Q: The target is a PadR family transcriptional regulator from Erysipelothrix: MTETMIYVLMALQHRDMFGKEIVDWVAEKTNRRVVLGPGTLYTILAKFESDGYIYETNREGRARTYTMTTRGTSALHNAIDNYKQIILDAQEVLKEN

The starting design is a 63-residue minibinder: MTKEEAEDLFDEAQDLFMEYFAKNPGPESPEADDQMLELFVKFMKENYGIDAEEAKKIFKAVL

Predicted complex (target, then binder):
């Protein structure tokens, strides 16, 4: 799971959102370090829907609002744990003489 | 056109986007953005006769 994919799940963990809200939330959260293009966003959303991490709901005036599933929340935790391990390993290597 | 009309047109295209990217899972890249815009521009021209420049403006205004 890429950094960009994790930030999309983080946005949906925070609340249900439609696509533009996700883009705006991620950009704000990362101080514009991560700016999602619309094609990138829909590539990620299609994959997450296929994997059962999110599903779409209809909200007032919008055809597609996305909601995180329990499976999606678990995937976010697992991804964070994997990145945490990578960071710990890299820090050990970087401390070597 | 009104903001509501632009949003409705974009919503009609969303099924096209999700269907395309479900069949064509590409890397997270600028190529996906270009493909999505191309799909939207084509959709707008074929269904509404709207030219590329106006379709691009609608695309940016909704996203």
């Amino acid at each position: 799971m890429t950094e960009t994919m994790i930030y999309v799940l983080m946005a949906l963990q925070h609340r249900d959102m439609f696509g533009k809200e996700i883009v705006d939330w991620v950009a704000e959260k990362t101080n514009r370090r991560v700016v999602l293009g619309p094609g990138t966003l829909y590539t990620i959303l299609a994959k997450f829907e296929s994997d059962g991490y999110i599903y779409e709901t209809n909200r007032e005036g919008r055809a597609r609002t996305y909601t995180m599933t329990t499976r999606g929340t678990s995937a976010l935790h697992n991804a964070i744990d994997n990145y945490k391990q990578i960071i710990l390993d890299a820090q050990e290597v970087l401390k070597e003489n | 056109m009104t903001k509501e009309e632009a949003e409705d047109l974009f919503d009609e295209a969303q099924d096209l986007f999700m269907e395309y990217f479900a069949k064509n899972p590409g890397p997270e890249s600028p190529e996906a953005d270009d493909q999505m815009l191309e799909l939207f521009v084509k959709f707008m021209k074929e269904n509404y006769g709207i030219d590329a420049e106006e379709a691009k403006k609608i695309f940016k205004a909704v996203l």

Where do they meet?

A: The target's site centers on a helical stretch from Pro38 to Glu49, including Tyr42. Around it lie Lys20, Val23, strand residue Tyr66, and loops carrying Leu36, Gly37, Arg59, Arg62, Ala63 and Arg64. All structures and outcomes here are computed predictions, not measurements. Each mutant is compared with the template, the best design so far.

Q: What does E7R/F21Y do?

A: In the binder's first helix, Glu7 grazes target Arg62, and Phe21 rests on target Tyr42 and Thr43. Predicted binding is weaker. No reliable pose emerges, so neither substitution can be singled out.

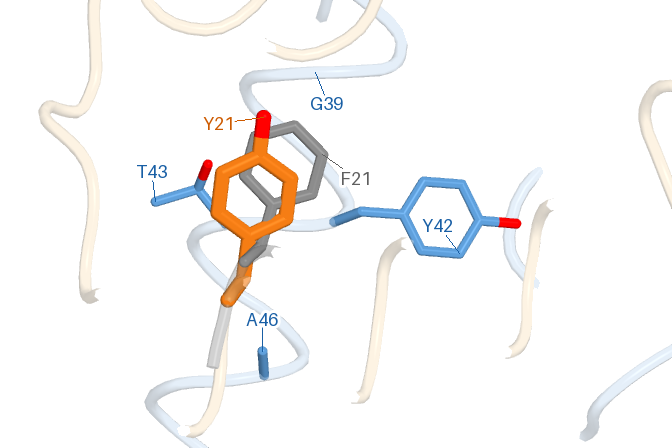
F21Y near target Tyr42 and Thr43, with the old side chain gray, the new orange and target residues blue. These views use one predicted model apiece and draw its polar contacts as dashes; the description keeps to bonds found in a majority of the models.

Q: And Q14M/F17Y?

A: Both original residues contact target Tyr42, Gln14 through a hydrogen bond. The pair is predicted to impair binding. The pose is uncertain, but methionine's inability to keep that bond may contribute.

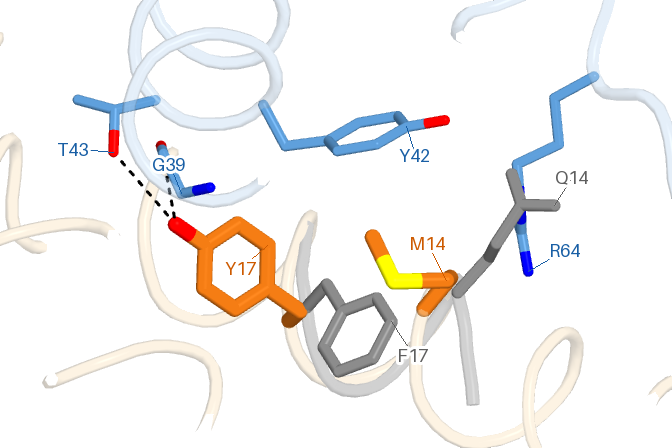
Q14M/F17Y beside target Tyr42 and Arg64.

Q: What about P27L?

A: Binder loop residue Pro27 has no lasting target contact. This substitution is predicted to improve binding and joins the template. Leu27's backbone hydrogen-bonds to target Thr43, and binder Ser29 to target Thr40, although two other hydrogen bonds disappear. Removing proline's constraint may let the loop settle differently.

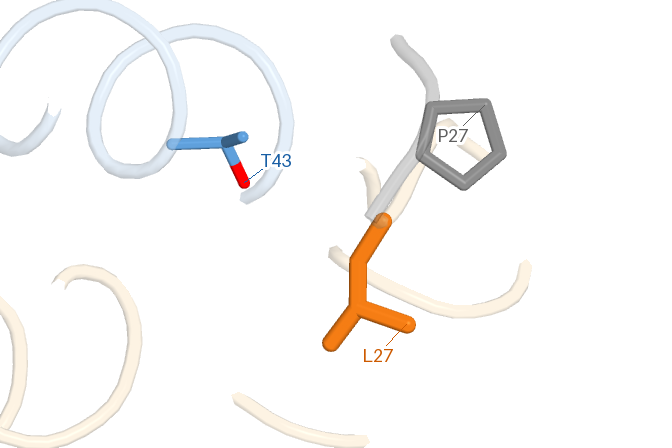
P27L with target Thr43.

Q: How does L27H/F59D fare?

A: Leu27 makes that backbone bond, while Phe59, in the binder's third helix, lies against target Pro38. The modelled interaction gets weaker, with no dependable pose. Placing a charge beside proline's nonpolar ring could be costly.

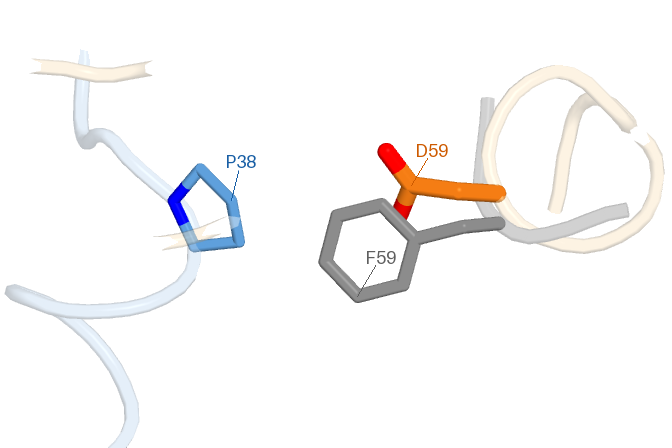
F59D overlaid on the template's pose, with target Pro38.

Q: What happens with M18Y/F21H?

A: Met18 nestles among target Tyr42, Leu45, Ala46, Glu49 and Tyr66; Phe21 covers target Gly39, Tyr42 and Thr43. Predicted binding is far weaker. The placement is unresolved, but this patch may prefer flexible methionine and nonpolar phenylalanine to more polar rings.

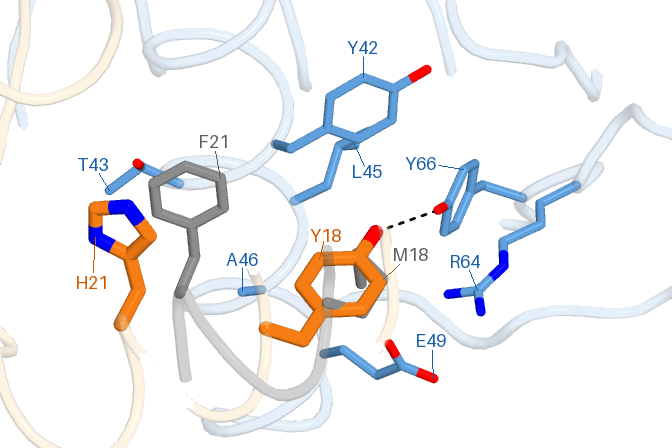
M18Y/F21H with target Tyr42, Leu45, Ala46 and Tyr66.

Q: And F21E/L63V?

A: Phe21 covers that same patch, and the binder's terminal Leu63 touches target Pro38. This mutant is predicted to bind much more weakly and cannot be placed confidently. Trading an aromatic ring for a charge plausibly sacrifices packing, though the shorter valine may also matter.

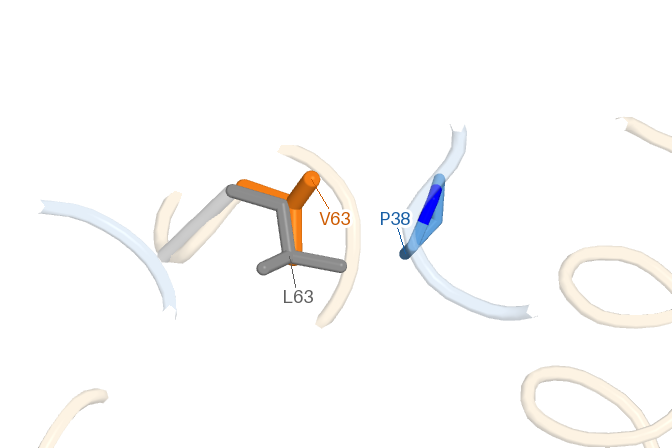
L63V overlaid on the template's pose, with target Pro38.

Q: What of A32L/V62S?

A: Ala32, in the binder's second helix, sits against target Gly39, while Val62 brushes target Lys20. The combination is predicted to be deleterious. Without a trustworthy pose, crowding by leucine is only a possibility.

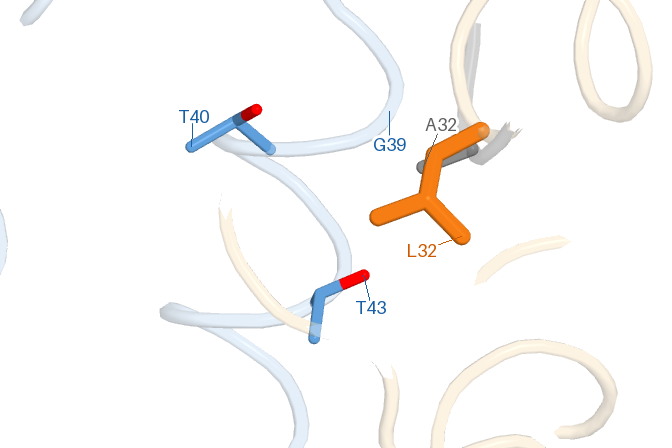
A32L near target Gly39, Thr40 and Thr43.

Q: What does Q14E/L63W change?

A: Gln14 hydrogen-bonds to target Tyr42 and Tyr66 and leans on Arg64; Leu63 touches target Pro38. Predicted binding is stronger, and both substitutions carry forward. Glu14 keeps those contacts, its charge possibly complementing the arginine. Trp63 spreads across target Lys20, Val23, Pro38 and Tyr42, probably burying more surface, while binder Leu27 loses its backbone bond. Either substitution could supply the gain.

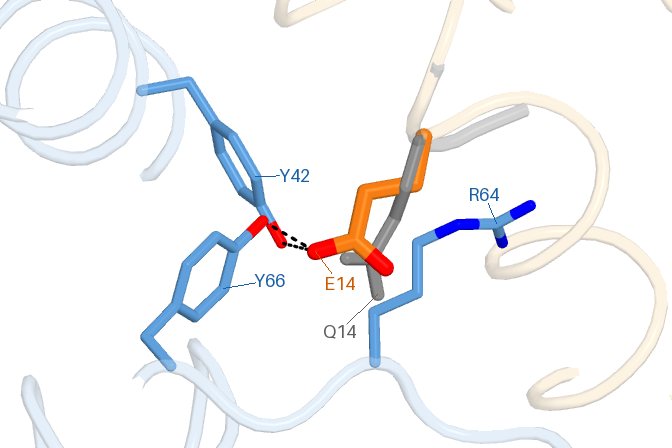
Q14E among target Tyr42, Arg64 and Tyr66.

Q: And E28S?

A: Binder loop residue Glu28 has no persistent target contact in this template. The substitution is predicted to be neutral and is not kept. Serine finds no partner either, which probably explains why.

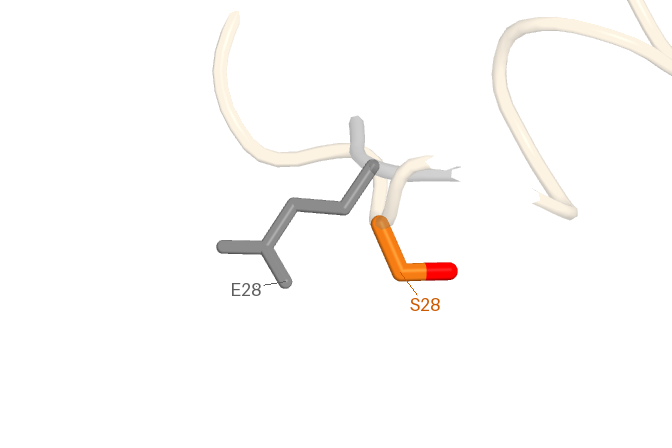
E28S, with no target residue close enough to draw.

Q: How about V62A?

A: Val62, in the binder's third helix, only skims target Lys20. The modelled interaction gets stronger, making this the template. Alanine has no stable target contact, and binder Trp63 loses its packing against target Tyr42, so the contacts don't explain the gain.

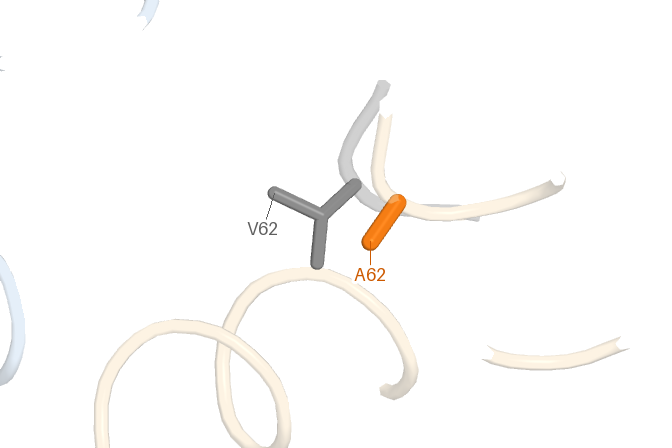
V62A, with no target residue in drawing range.

Q: What follows from D11K/G26F?

A: Asp11 forms a salt bridge with target Arg62 and contacts Ala63 and Arg64; Gly26 grazes target Thr43. The mutant is predicted to bind more weakly. Lys11 scarcely reaches the arginines, and Phe26 adds little contact. Replacing attraction with like-charge repulsion is a likely cause.

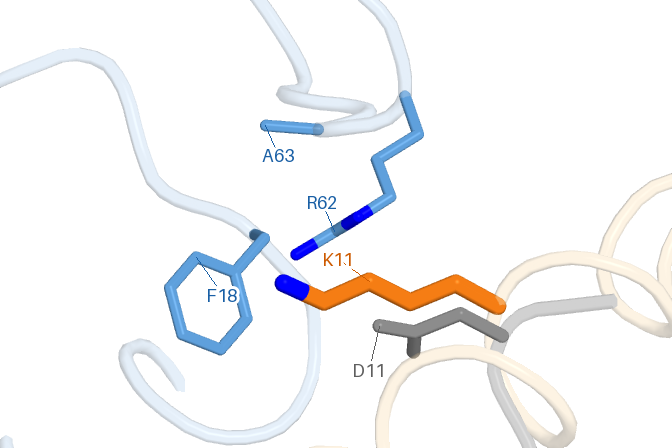
D11K near target Phe18, Arg62 and Ala63.

Q: And E14W?

A: Glu14 hydrogen-bonds to target Tyr42 and Tyr66. This substitution alone is predicted to impair binding severely, leaving no reliable pose. Bulky tryptophan probably fits poorly, and it cannot accept those bonds as a carboxylate does.

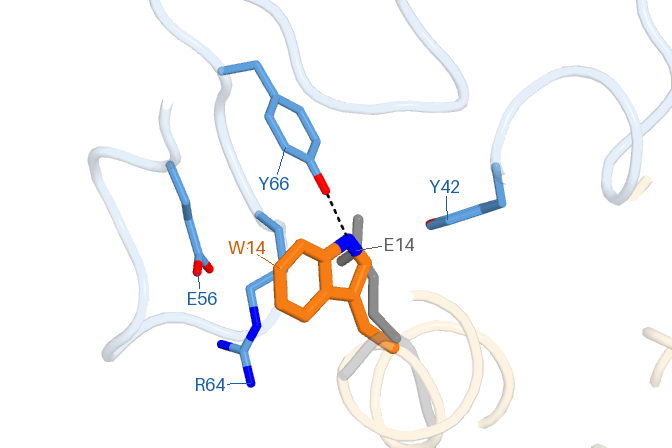
E14W with target Tyr42, Glu56, Arg64 and Tyr66.

Q: What about M36A/F59L?

A: Met36, in the binder's second helix, contacts target Pro38, Gly39 and Tyr42; Phe59 also meets that proline. Predicted binding is far stronger, and both enter the template. Ala36 still touches the proline, while Leu59 hardly does. Binder Phe10 now packs there, and binder Asp33 and Trp63 gain hydrogen bonds to target Thr40 and the Leu36 backbone, respectively. Smaller side chains may let their neighbors seat better, though the two contributions cannot be separated.

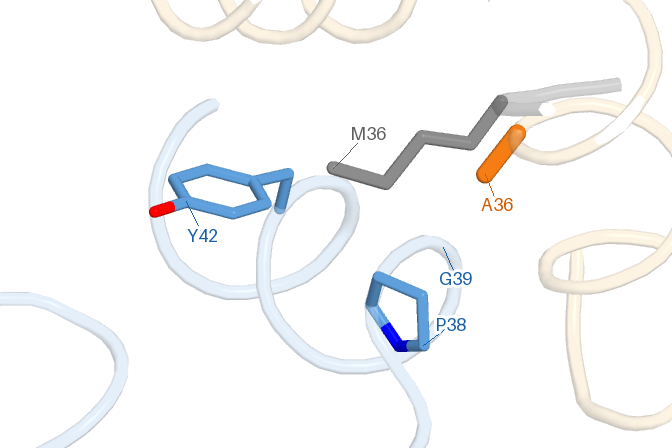
M36A beside target Pro38, Gly39 and Tyr42.

Q: How does D11M/M18F compare?

A: Asp11 lies against target Arg62 and Ala63, and Met18 occupies the patch beside target Tyr42. The modelled interaction gets much weaker. Binder Met11 trades the arginine for target Phe18, while the binder's new Phe18 lacks methionine's contacts with target Tyr42 and Arg64. Lost charge and a rigid ring may both contribute.

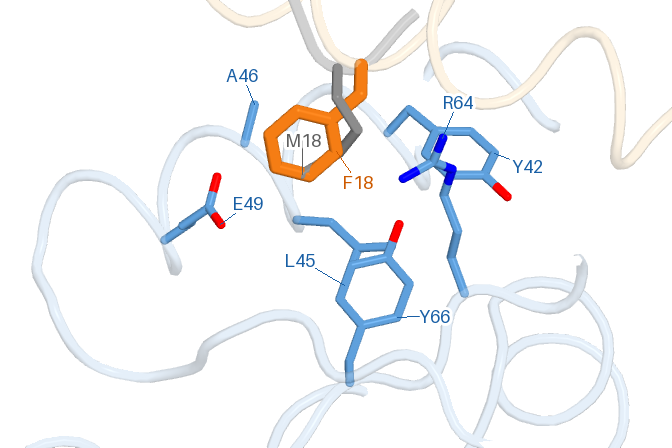
M18F among target Tyr42, Leu45, Glu49 and Tyr66.

Q: And E14M/L59E?

A: Glu14 bonds to target Tyr42, Tyr66 and the Arg64 backbone; Leu59 just reaches target Pro38. The pair is predicted to be strongly deleterious. Met14 keeps the packing but none of those hydrogen bonds, a likely cost, while Glu59 stays peripheral.

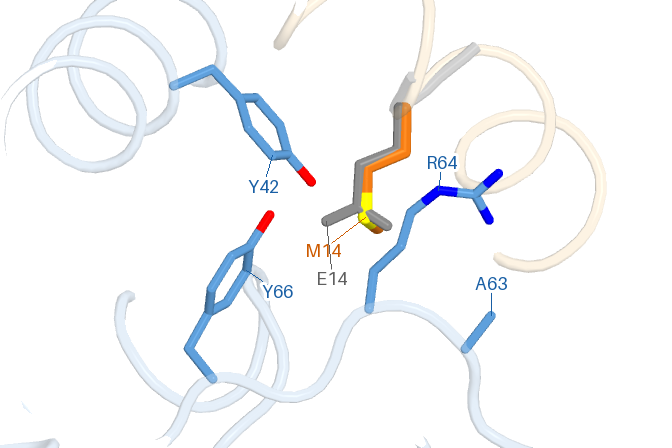
E14M near target Tyr42, Arg64 and Tyr66.

Q: What does D11W/D33K do?

A: Asp11 touches target Arg62 and Ala63; Asp33 hydrogen-bonds to target Gly39 and Thr40. Predicted binding is much weaker, and the pose is uncertain. Aspartate suits the exposed backbone amides at a helix's start, so lysine may be mismatched, though tryptophan could also interfere.

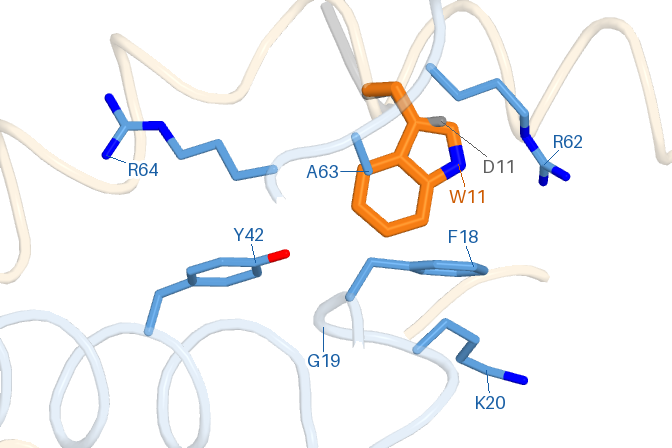
D11W overlaid on the template's pose, near target Arg62, Ala63 and Arg64.

Q: And A62M?

A: Ala62 makes at most glancing contact with target Lys20. The mutant is predicted to bind far more weakly. Met62 is similarly peripheral, but binder Phe10 shifts from target Pro38 and Tyr42 to Lys20, suggesting that bulk here disturbs packing indirectly.

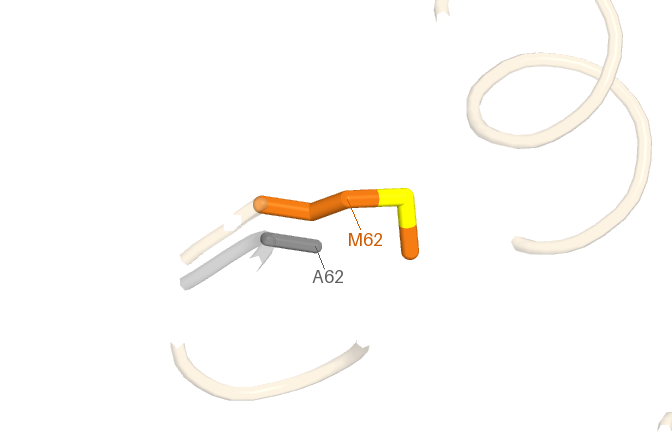
A62M, with no target residue near enough to show.

Q: Which design comes out best?

A: The one carrying Q14E/P27L/M36A/F59L/V62A/L63W, predicted to bind far more tightly than the start: MTKEEAEDLFDEAEDLFMEYFAKNPGLESPEADDQALELFVKFMKENYGIDAEEAKKILKAAW

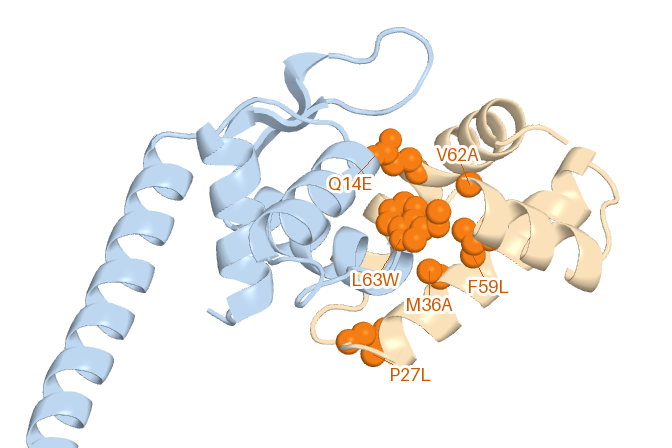
The final complex, with the target pale blue, the binder pale orange and substituted side chains as orange spheres.

Q: So what does this target want from a binder?

A: The predictions favor nonpolar cover over target Pro38 and Tyr42, supplied by binder Phe10, Phe17, Met18, Phe21 and Trp63. They also favor well-placed binder carboxylates: Glu14 bonding to target Tyr42 and Tyr66, Asp33 at the start of the target helix, and Asp11 and Asp15 beside the target's arginine-rich loop.

On the binder, they prefer alanine at 62, leucine over proline at 27, and alanine at 36 together with leucine at 59. They disfavor hydrophobic replacements at 14 and bulk at 62. More tentatively, since the evidence comes from paired substitutions, they argue against rings at 18, polar groups at 21, bulk at 32, negative charge at 59 and positive charge at 11 or 33.